A minibinder against methionine sulfoxide reductase MsrB

The surface this binder covers on peptide methionine sulfoxide reductase MsrB is mostly loops, with a few strand residues among them, and it mixes aromatic rings with charged side chains. Every structure and every change in binding described here is computed rather than measured.

The target sequence is: MTYPLHKTDDEWRALLADKQAEPGAYEVTRHAATERPFTGKYESHWQDGRYRCVCCGAQLFESGTKFDAGCGWPSFSQALPGAVRETVDRSHGMVRTETTCAQCGAHLGHVFEDGPAPTGLRYCMNSAALDFEPR

The starting binder, a helical chain of 85 residues, is: DDEVEFLREIENLFRKVESYLEELEEDEENGEDIDERDFRELLEYFDELGFILAFYSGTHPEYRRRLRRLFKRIERLEKYMKRRR

Modelled complex:
Amino acid sequence: MTYPLHKTDDEWRALLADKQAEPGAYEVTRHAATERPFTGKYESHWQDGRYRCVCCGAQLFESGTKFDAGCGWPSFSQALPGAVRETVDRSHGMVRTETTCAQCGAHLGHVFEDGPAPTGLRYCMNSAALDFEPR
Amino acid sequence: DDEVEFLREIENLFRKVESYLEELEEDEENGEDIDERDFRELLEYFDELGFILAFYSGTHPEYRRRLRRLFKRIERLEKYMKRRR
Repeated sequence: MTYPLHKTDDEWRALLADKQAEPGAYEVTRHAATERPFTGKYESHWQDGRYRCVCCGAQLFESGTKFDAGCGWPSFSQALPGAVRETVDRSHGMVRTETTCAQCGAHLGHVFEDGPAPTGLRYCMNSAALDFEPR
Repeated sequence: DDEVEFLREIENLFRKVESYLEELEEDEENGEDIDERDFRELLEYFDELGFILAFYSGTHPEYRRRLRRLFKRIERLEKYMKRRR
């Protein structure tokens, strides 16, 4: 799978360190780690603005689509058009849909079909993969 | 059926996390150091539980409340461990 922005693991590691991304950001975005529930900085964050990819800065979600799913991670009912790619993930004996940044391939989290109307979608995201830009 | 088995797995994980917490909380109550390996294993079960509950979210607020209460107990133990370093 190819993405428009290509960097080596070392380059991504250096970039995240230079911008002082939180300690788990590399493992989440480049190795699909999942942050512990309730620990993410955006889990209870409701300020108006946009959420961007921590790796490449691409715009991913509007705050207006954020809702309280109660699951311990920030959740959105809709991604910005073309912002994420979706791939079937069959790990852990479950069938889930992984979401990645469409520009750089950063692992963001998963999307489920149990979200609110009208989309029916719940984009369940790792805070460590996101940067918030206030409006 | 699949829902019954899924709920059984969730309850088994809750029991595992609660059991580990009780053991470590006894160490805290007795003024003893908490074994970092035991705390890490507790966190692994907690993470697995949260991961599975993300799939079964939203319509069962009692699971959300139980998970949040477990997290608060874990946070207290972590603060205890940090104060003793």

On the binder's second helix, L43, F46 and D47 gather around target R36, while F51, A54 and F55 cover target W73, M94, R96 and F112. On the third, L67, R68 and F71 surround target F38. Each trial alters the incumbent, the best design so far.

Trial 1 puts G50E/L67Y into the starting design, which seems unfavorable to predicted binding. Binder G50 grazed target P37 and W73, and L67 lay against target F38; the variant has no reliable placement. Glutamate may not fit where glycine sat, though the new tyrosine could also be responsible.

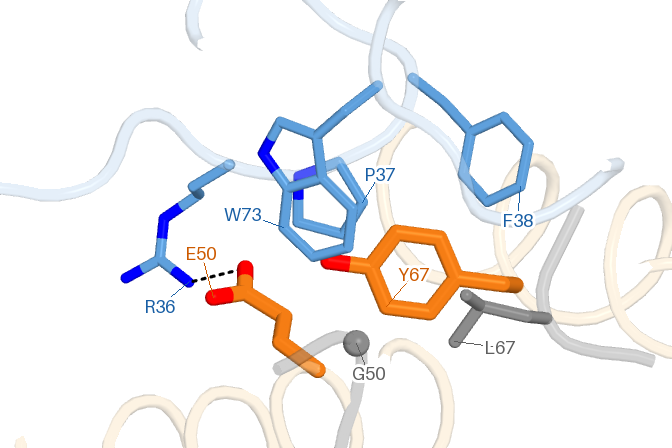
G50E/L67Y, with old side chains gray, new ones orange and target R36, P37, F38 and W73 blue. Dashes in these pictures mark polar contacts in a single prediction; the description keeps to bonds found in a majority of the models.

In trial 2, N12E/R64K/F71A renders the modelled binder less sticky, and its position becomes uncertain. Binder N12 had no lasting contact, R64 touched target G70, and F71 covered target F38 and T39. Losing that ring is a plausible cause, but it is not isolated.

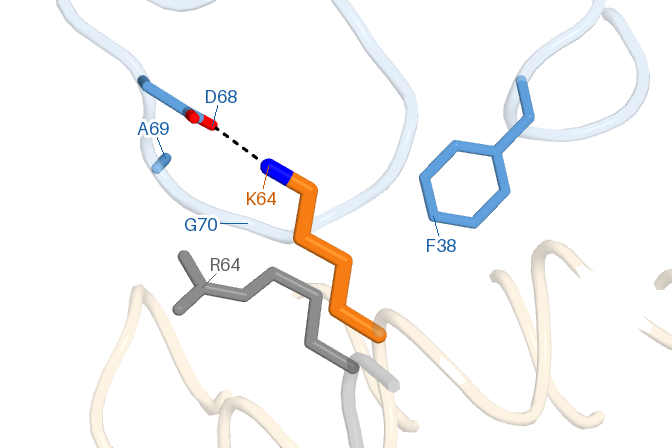
R64K beside target F38, D68, A69 and G70.

For the R64Y/R68M variant of trial 3, predicted affinity stays about level. The tyrosine adds target F38 and C71 to the old G70 contact, the methionine stays on F38, and binder S57 picks up target C71. The broader contact brings no evident benefit, so the starting design stays.

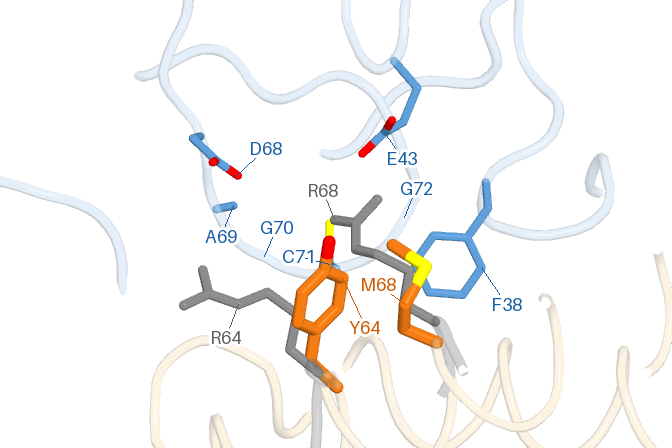
R64Y/R68M with target F38, E43, G70 and C71.

In trial 4, P61K/R64G appears favorable to predicted binding and becomes the incumbent. Binder K61 brushes target D68, where proline had no stable partner, and G64 only skims target F38 and G70. Such light contacts hardly explain the gain. The binder may settle differently, since its F51 now lies on target T34 and W73 instead of R96, and its R68 forms a salt bridge with target E43.

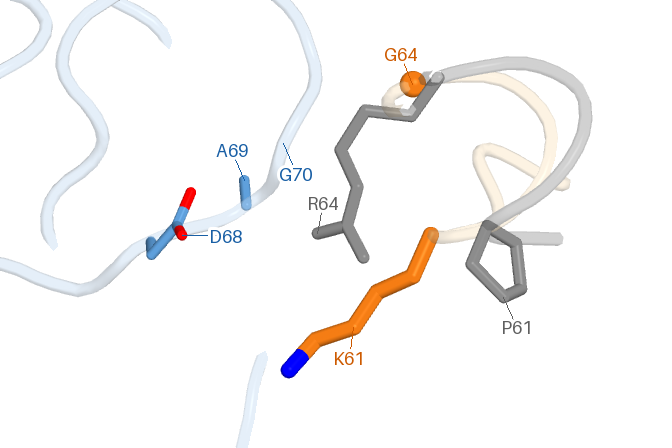
P61K/R64G near target D68, A69 and G70.

Trial 5, F51S/Y56S/R68L, makes the binder less sticky in the model. S51 gives up the ring's packing on target T34 and W73, S56 trades target M94 for a backbone hydrogen bond to R122, and L68 loses the bridge to target E43. New contacts from binder F6 and H60 apparently do not compensate.

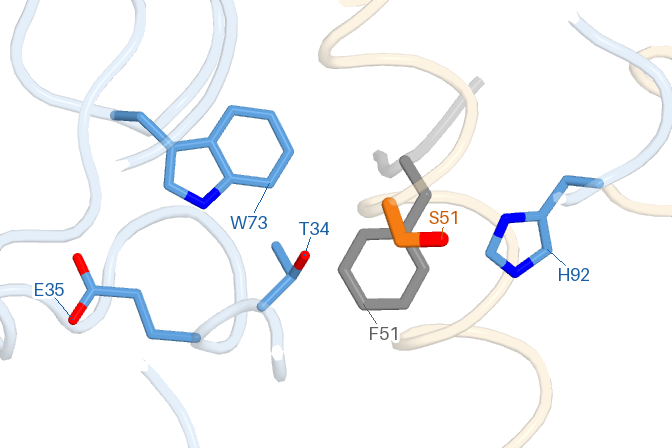
F51S among target T34, E35, W73 and H92.

With L43F/F55L/R68M in trial 6, predicted affinity falls sharply, and no dependable complex emerges. The swaps disturb three places at once: L43 on target R36, F55 on target R96 and F112, and R68 on target F38 and E43. None can be blamed alone.

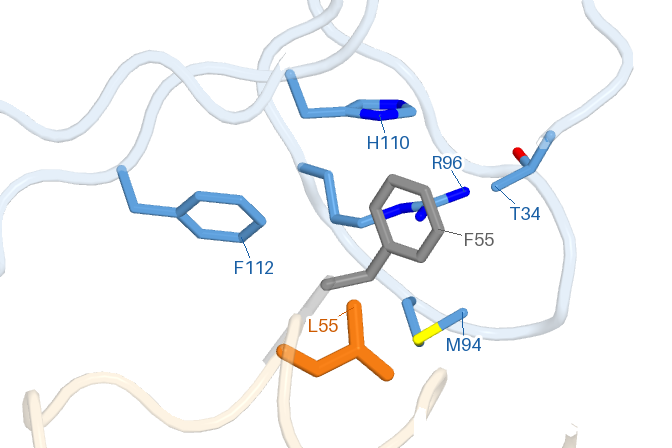
F55L facing target M94, R96, H110 and F112.

Placed in the incumbent, trial 7's F46I/G64S/R68E seems strongly unfavorable to predicted binding. Binder F46 had spanned target R36, P37 and F38, and G64 sat close to target G70. E68 puts an acid where arginine paired with target E43, so repulsion is plausible, but the binder's position is too uncertain to show it.

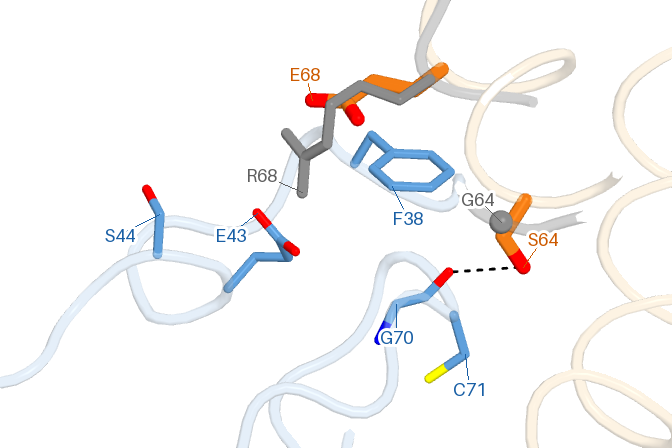
G64S/R68E near target F38, E43, G70 and C71.

In trial 8, D47N/F71M leaves the modelled binder far less sticky, again without a trustworthy placement. Asparagine lacks the charge that paired D47 with target R36, and methionine lacks the flat ring that covered target F38 and T39. Either loss could matter.

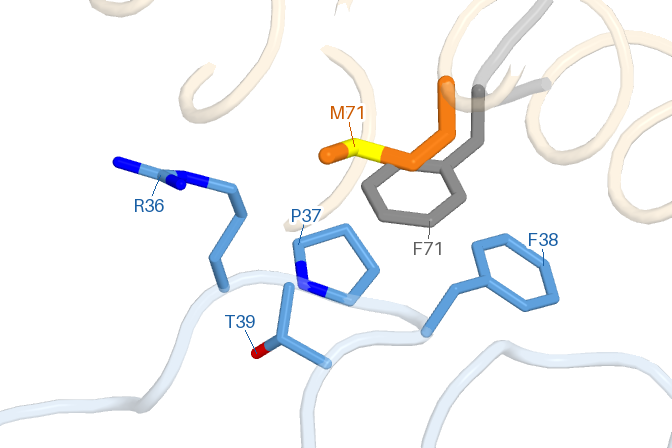
F71M against target R36, P37, F38 and T39.

For L43K/F51Y, trial 9, expected affinity holds roughly level, and the incumbent stays. K43 brings a like charge close to target R36, and binder F46 leaves target R36 and P37. Y51, however, reaches both while keeping T34 and W73, and binder R68 gains a bridge to target D68. Gains and losses may cancel.

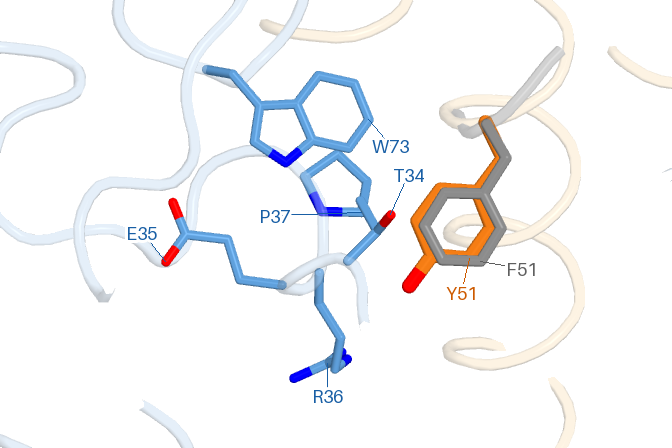
F51Y with target T34, R36, P37 and W73.

Trial 10, F51Y/F71H, looks unfavorable to predicted binding. Y51 keeps the phenylalanine's contacts, but H71 holds only target F38, losing T39, and binder L43 and F46 slip off target R36. Since F51Y was tolerated in trial 9, suspicion falls on the smaller, more polar histidine.

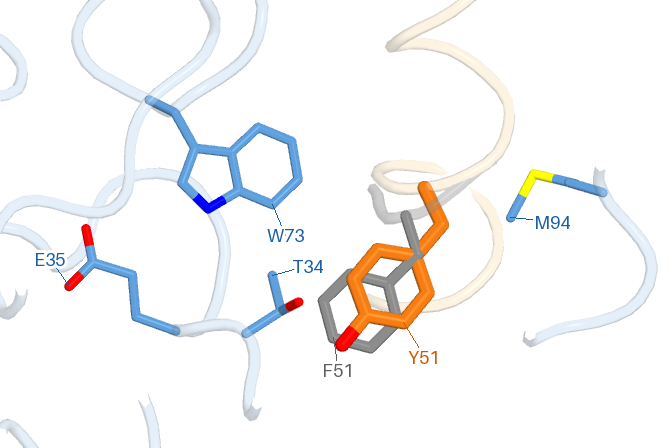
F51Y beside target T34, E35, W73 and M94.

In trial 11, L53V/R68S renders the modelled binder scarcely more or less sticky, and is not kept. Binder position 53 has no persistent contact either way. S68 still touches target F38 but loses the bridge to E43, which suggests that this bridge is dispensable.

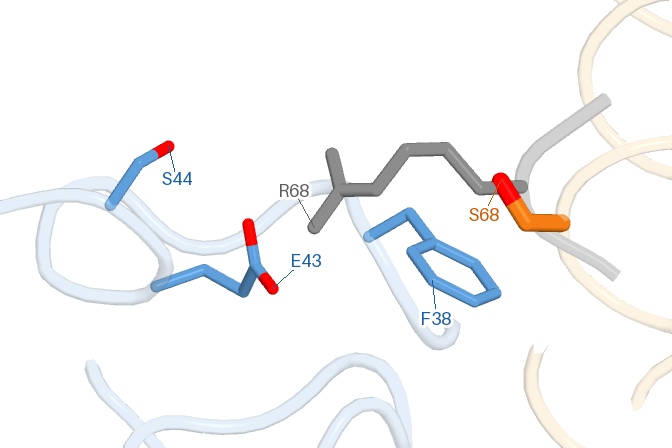
R68S near target F38, E43 and S44.

For F46I alone, trial 12, predicted affinity falls. The ring reached across target R36, P37 and F38, whereas isoleucine reaches only R36. Binder F71 gains packing on that arginine as D47 loses it. Hydrophobicity seems insufficient here without the ring's breadth.

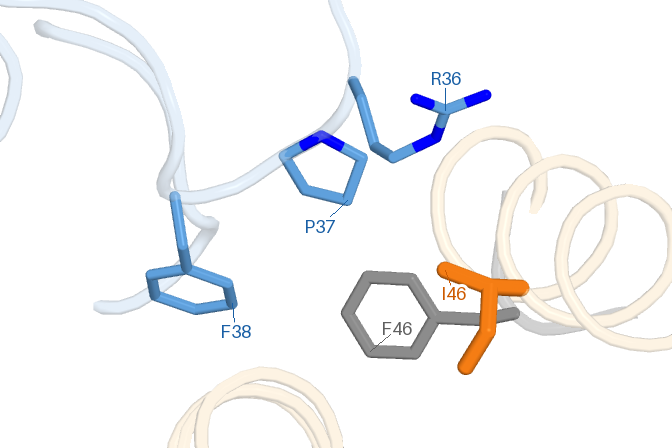
F46I against target R36, P37 and F38.

In trial 13, F51I appears strongly favorable to predicted binding and joins the incumbent. Isoleucine keeps target T34 and exchanges W73 for H92, while binder E48 gains a hydrogen bond to that histidine. A compact, branched hydrophobe probably suits this spot better than a ring, letting the helix engage the target's H92 loop.

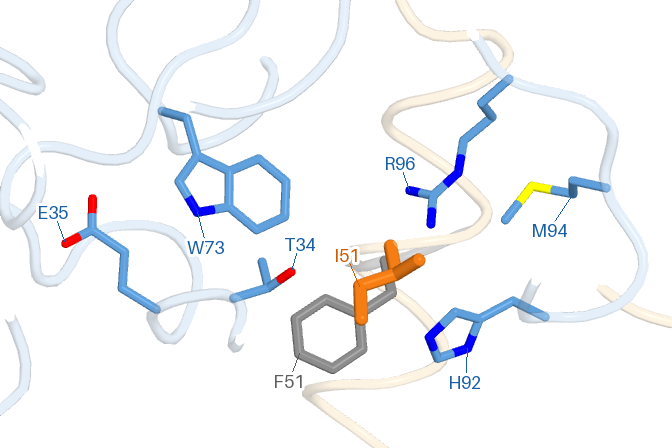
F51I among target T34, W73, H92, M94 and R96.

Trial 14, I51D/S57L/T59H, makes the binder far less sticky in the model. D51 loses the packing on target T34 and H92, L57 trades a hydrogen bond to target R122 for contact with A69 and C71, and H59 drops a faint touch on target D114. Binder E48 also releases target H92. Charge at a hydrophobic position is a likely cost, though not an isolated one.

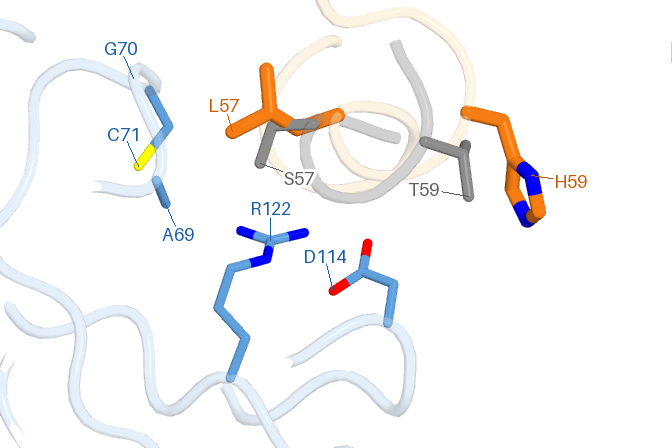
S57L/T59H with target A69, C71, D114 and R122.

For E78V in trial 15, computed affinity is essentially unchanged, and the incumbent stays. Neither side chain at this third-helix position holds a contact with the target, which fits the lack of effect.

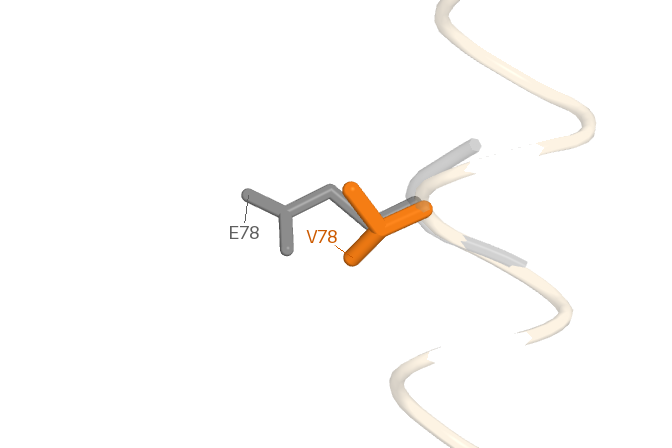
E78V, with no target residue close enough to draw.

It seems that A54R, trial 16, is unfavorable to predicted binding. Arginine keeps alanine's contact with target W73 and its backbone hydrogen bond to R122, adds target F112 and C124, and hydrogen bonds to the C124 backbone. Yet binder E48 loses target H92. Fitting a long, charged side chain here may cost more than its contacts return.

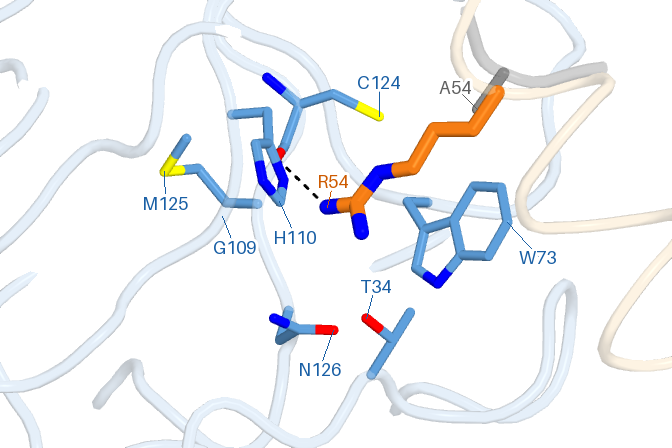
A54R among target W73, H110, C124 and N126.

In trial 17, I52K/L53T/R68K renders the modelled binder stickier and is carried forward. Where I52 grazed target M94, K52 hydrogen bonds to the backbone of target H92, and binder F6 now rests on M94. T53 has no regular contact, and K68 keeps target F38 without the E43 bridge. Binder F46 loses target F38, and S57 its bond to target R122. A better hold on the H92 loop may outweigh these losses, but no swap is tested alone.

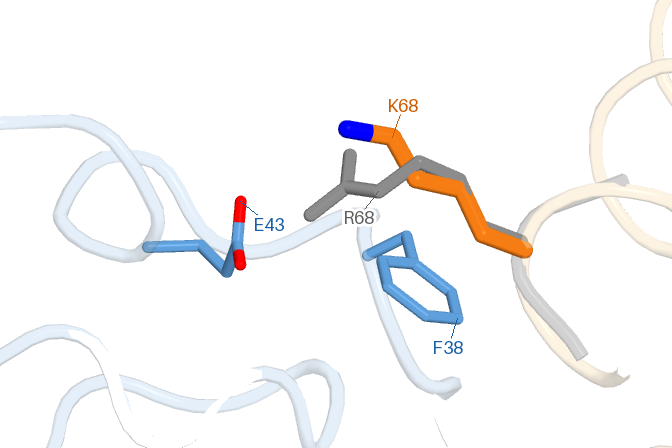
R68K beside target F38 and E43.

The best design carries F51I/I52K/L53T/P61K/R64G/R68K. Its interface is confidently modelled, and it is predicted to bind far better than the start.

Its sequence is: DDEVEFLREIENLFRKVESYLEELEEDEENGEDIDERDFRELLEYFDELGIKTAFYSGTHKEYGRRLKRLFKRIERLEKYMKRRR

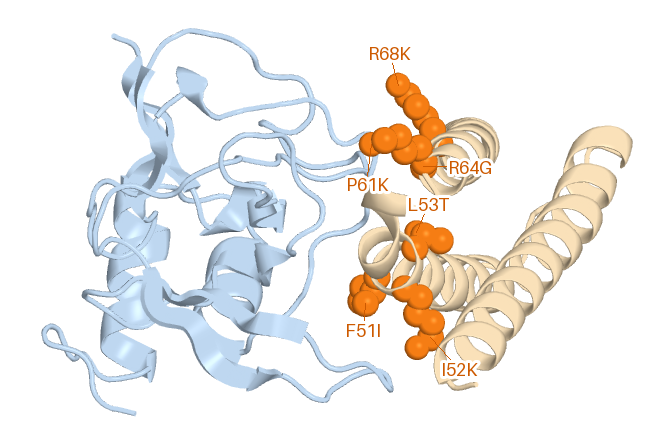
The final complex, target pale blue and binder pale orange, with side chains changed from the start as orange spheres.

The predictions most clearly favor a compact hydrophobe at binder position 51, against target T34 and H92, phenylalanine at 46, over target R36 and P37, and a small residue at 54, beside target W73. Each rests on a single swap. The best design also offers target H92 two polar partners, E48 and K52.

Combined swaps argue, less directly, for keeping the acid at binder position 47 opposite target R36, phenylalanine at 55 on target M94, R96 and F112, and L67 and F71 around target F38. K61 and G64 are favored as a pair, while 53, 68 and 78 allow some variety. The swaps to avoid are isoleucine at 46, arginine at 54 and a return to phenylalanine at 51, and, more tentatively, serine at 51, acids at 50, 51 or 68, and smaller or more polar side chains at 71.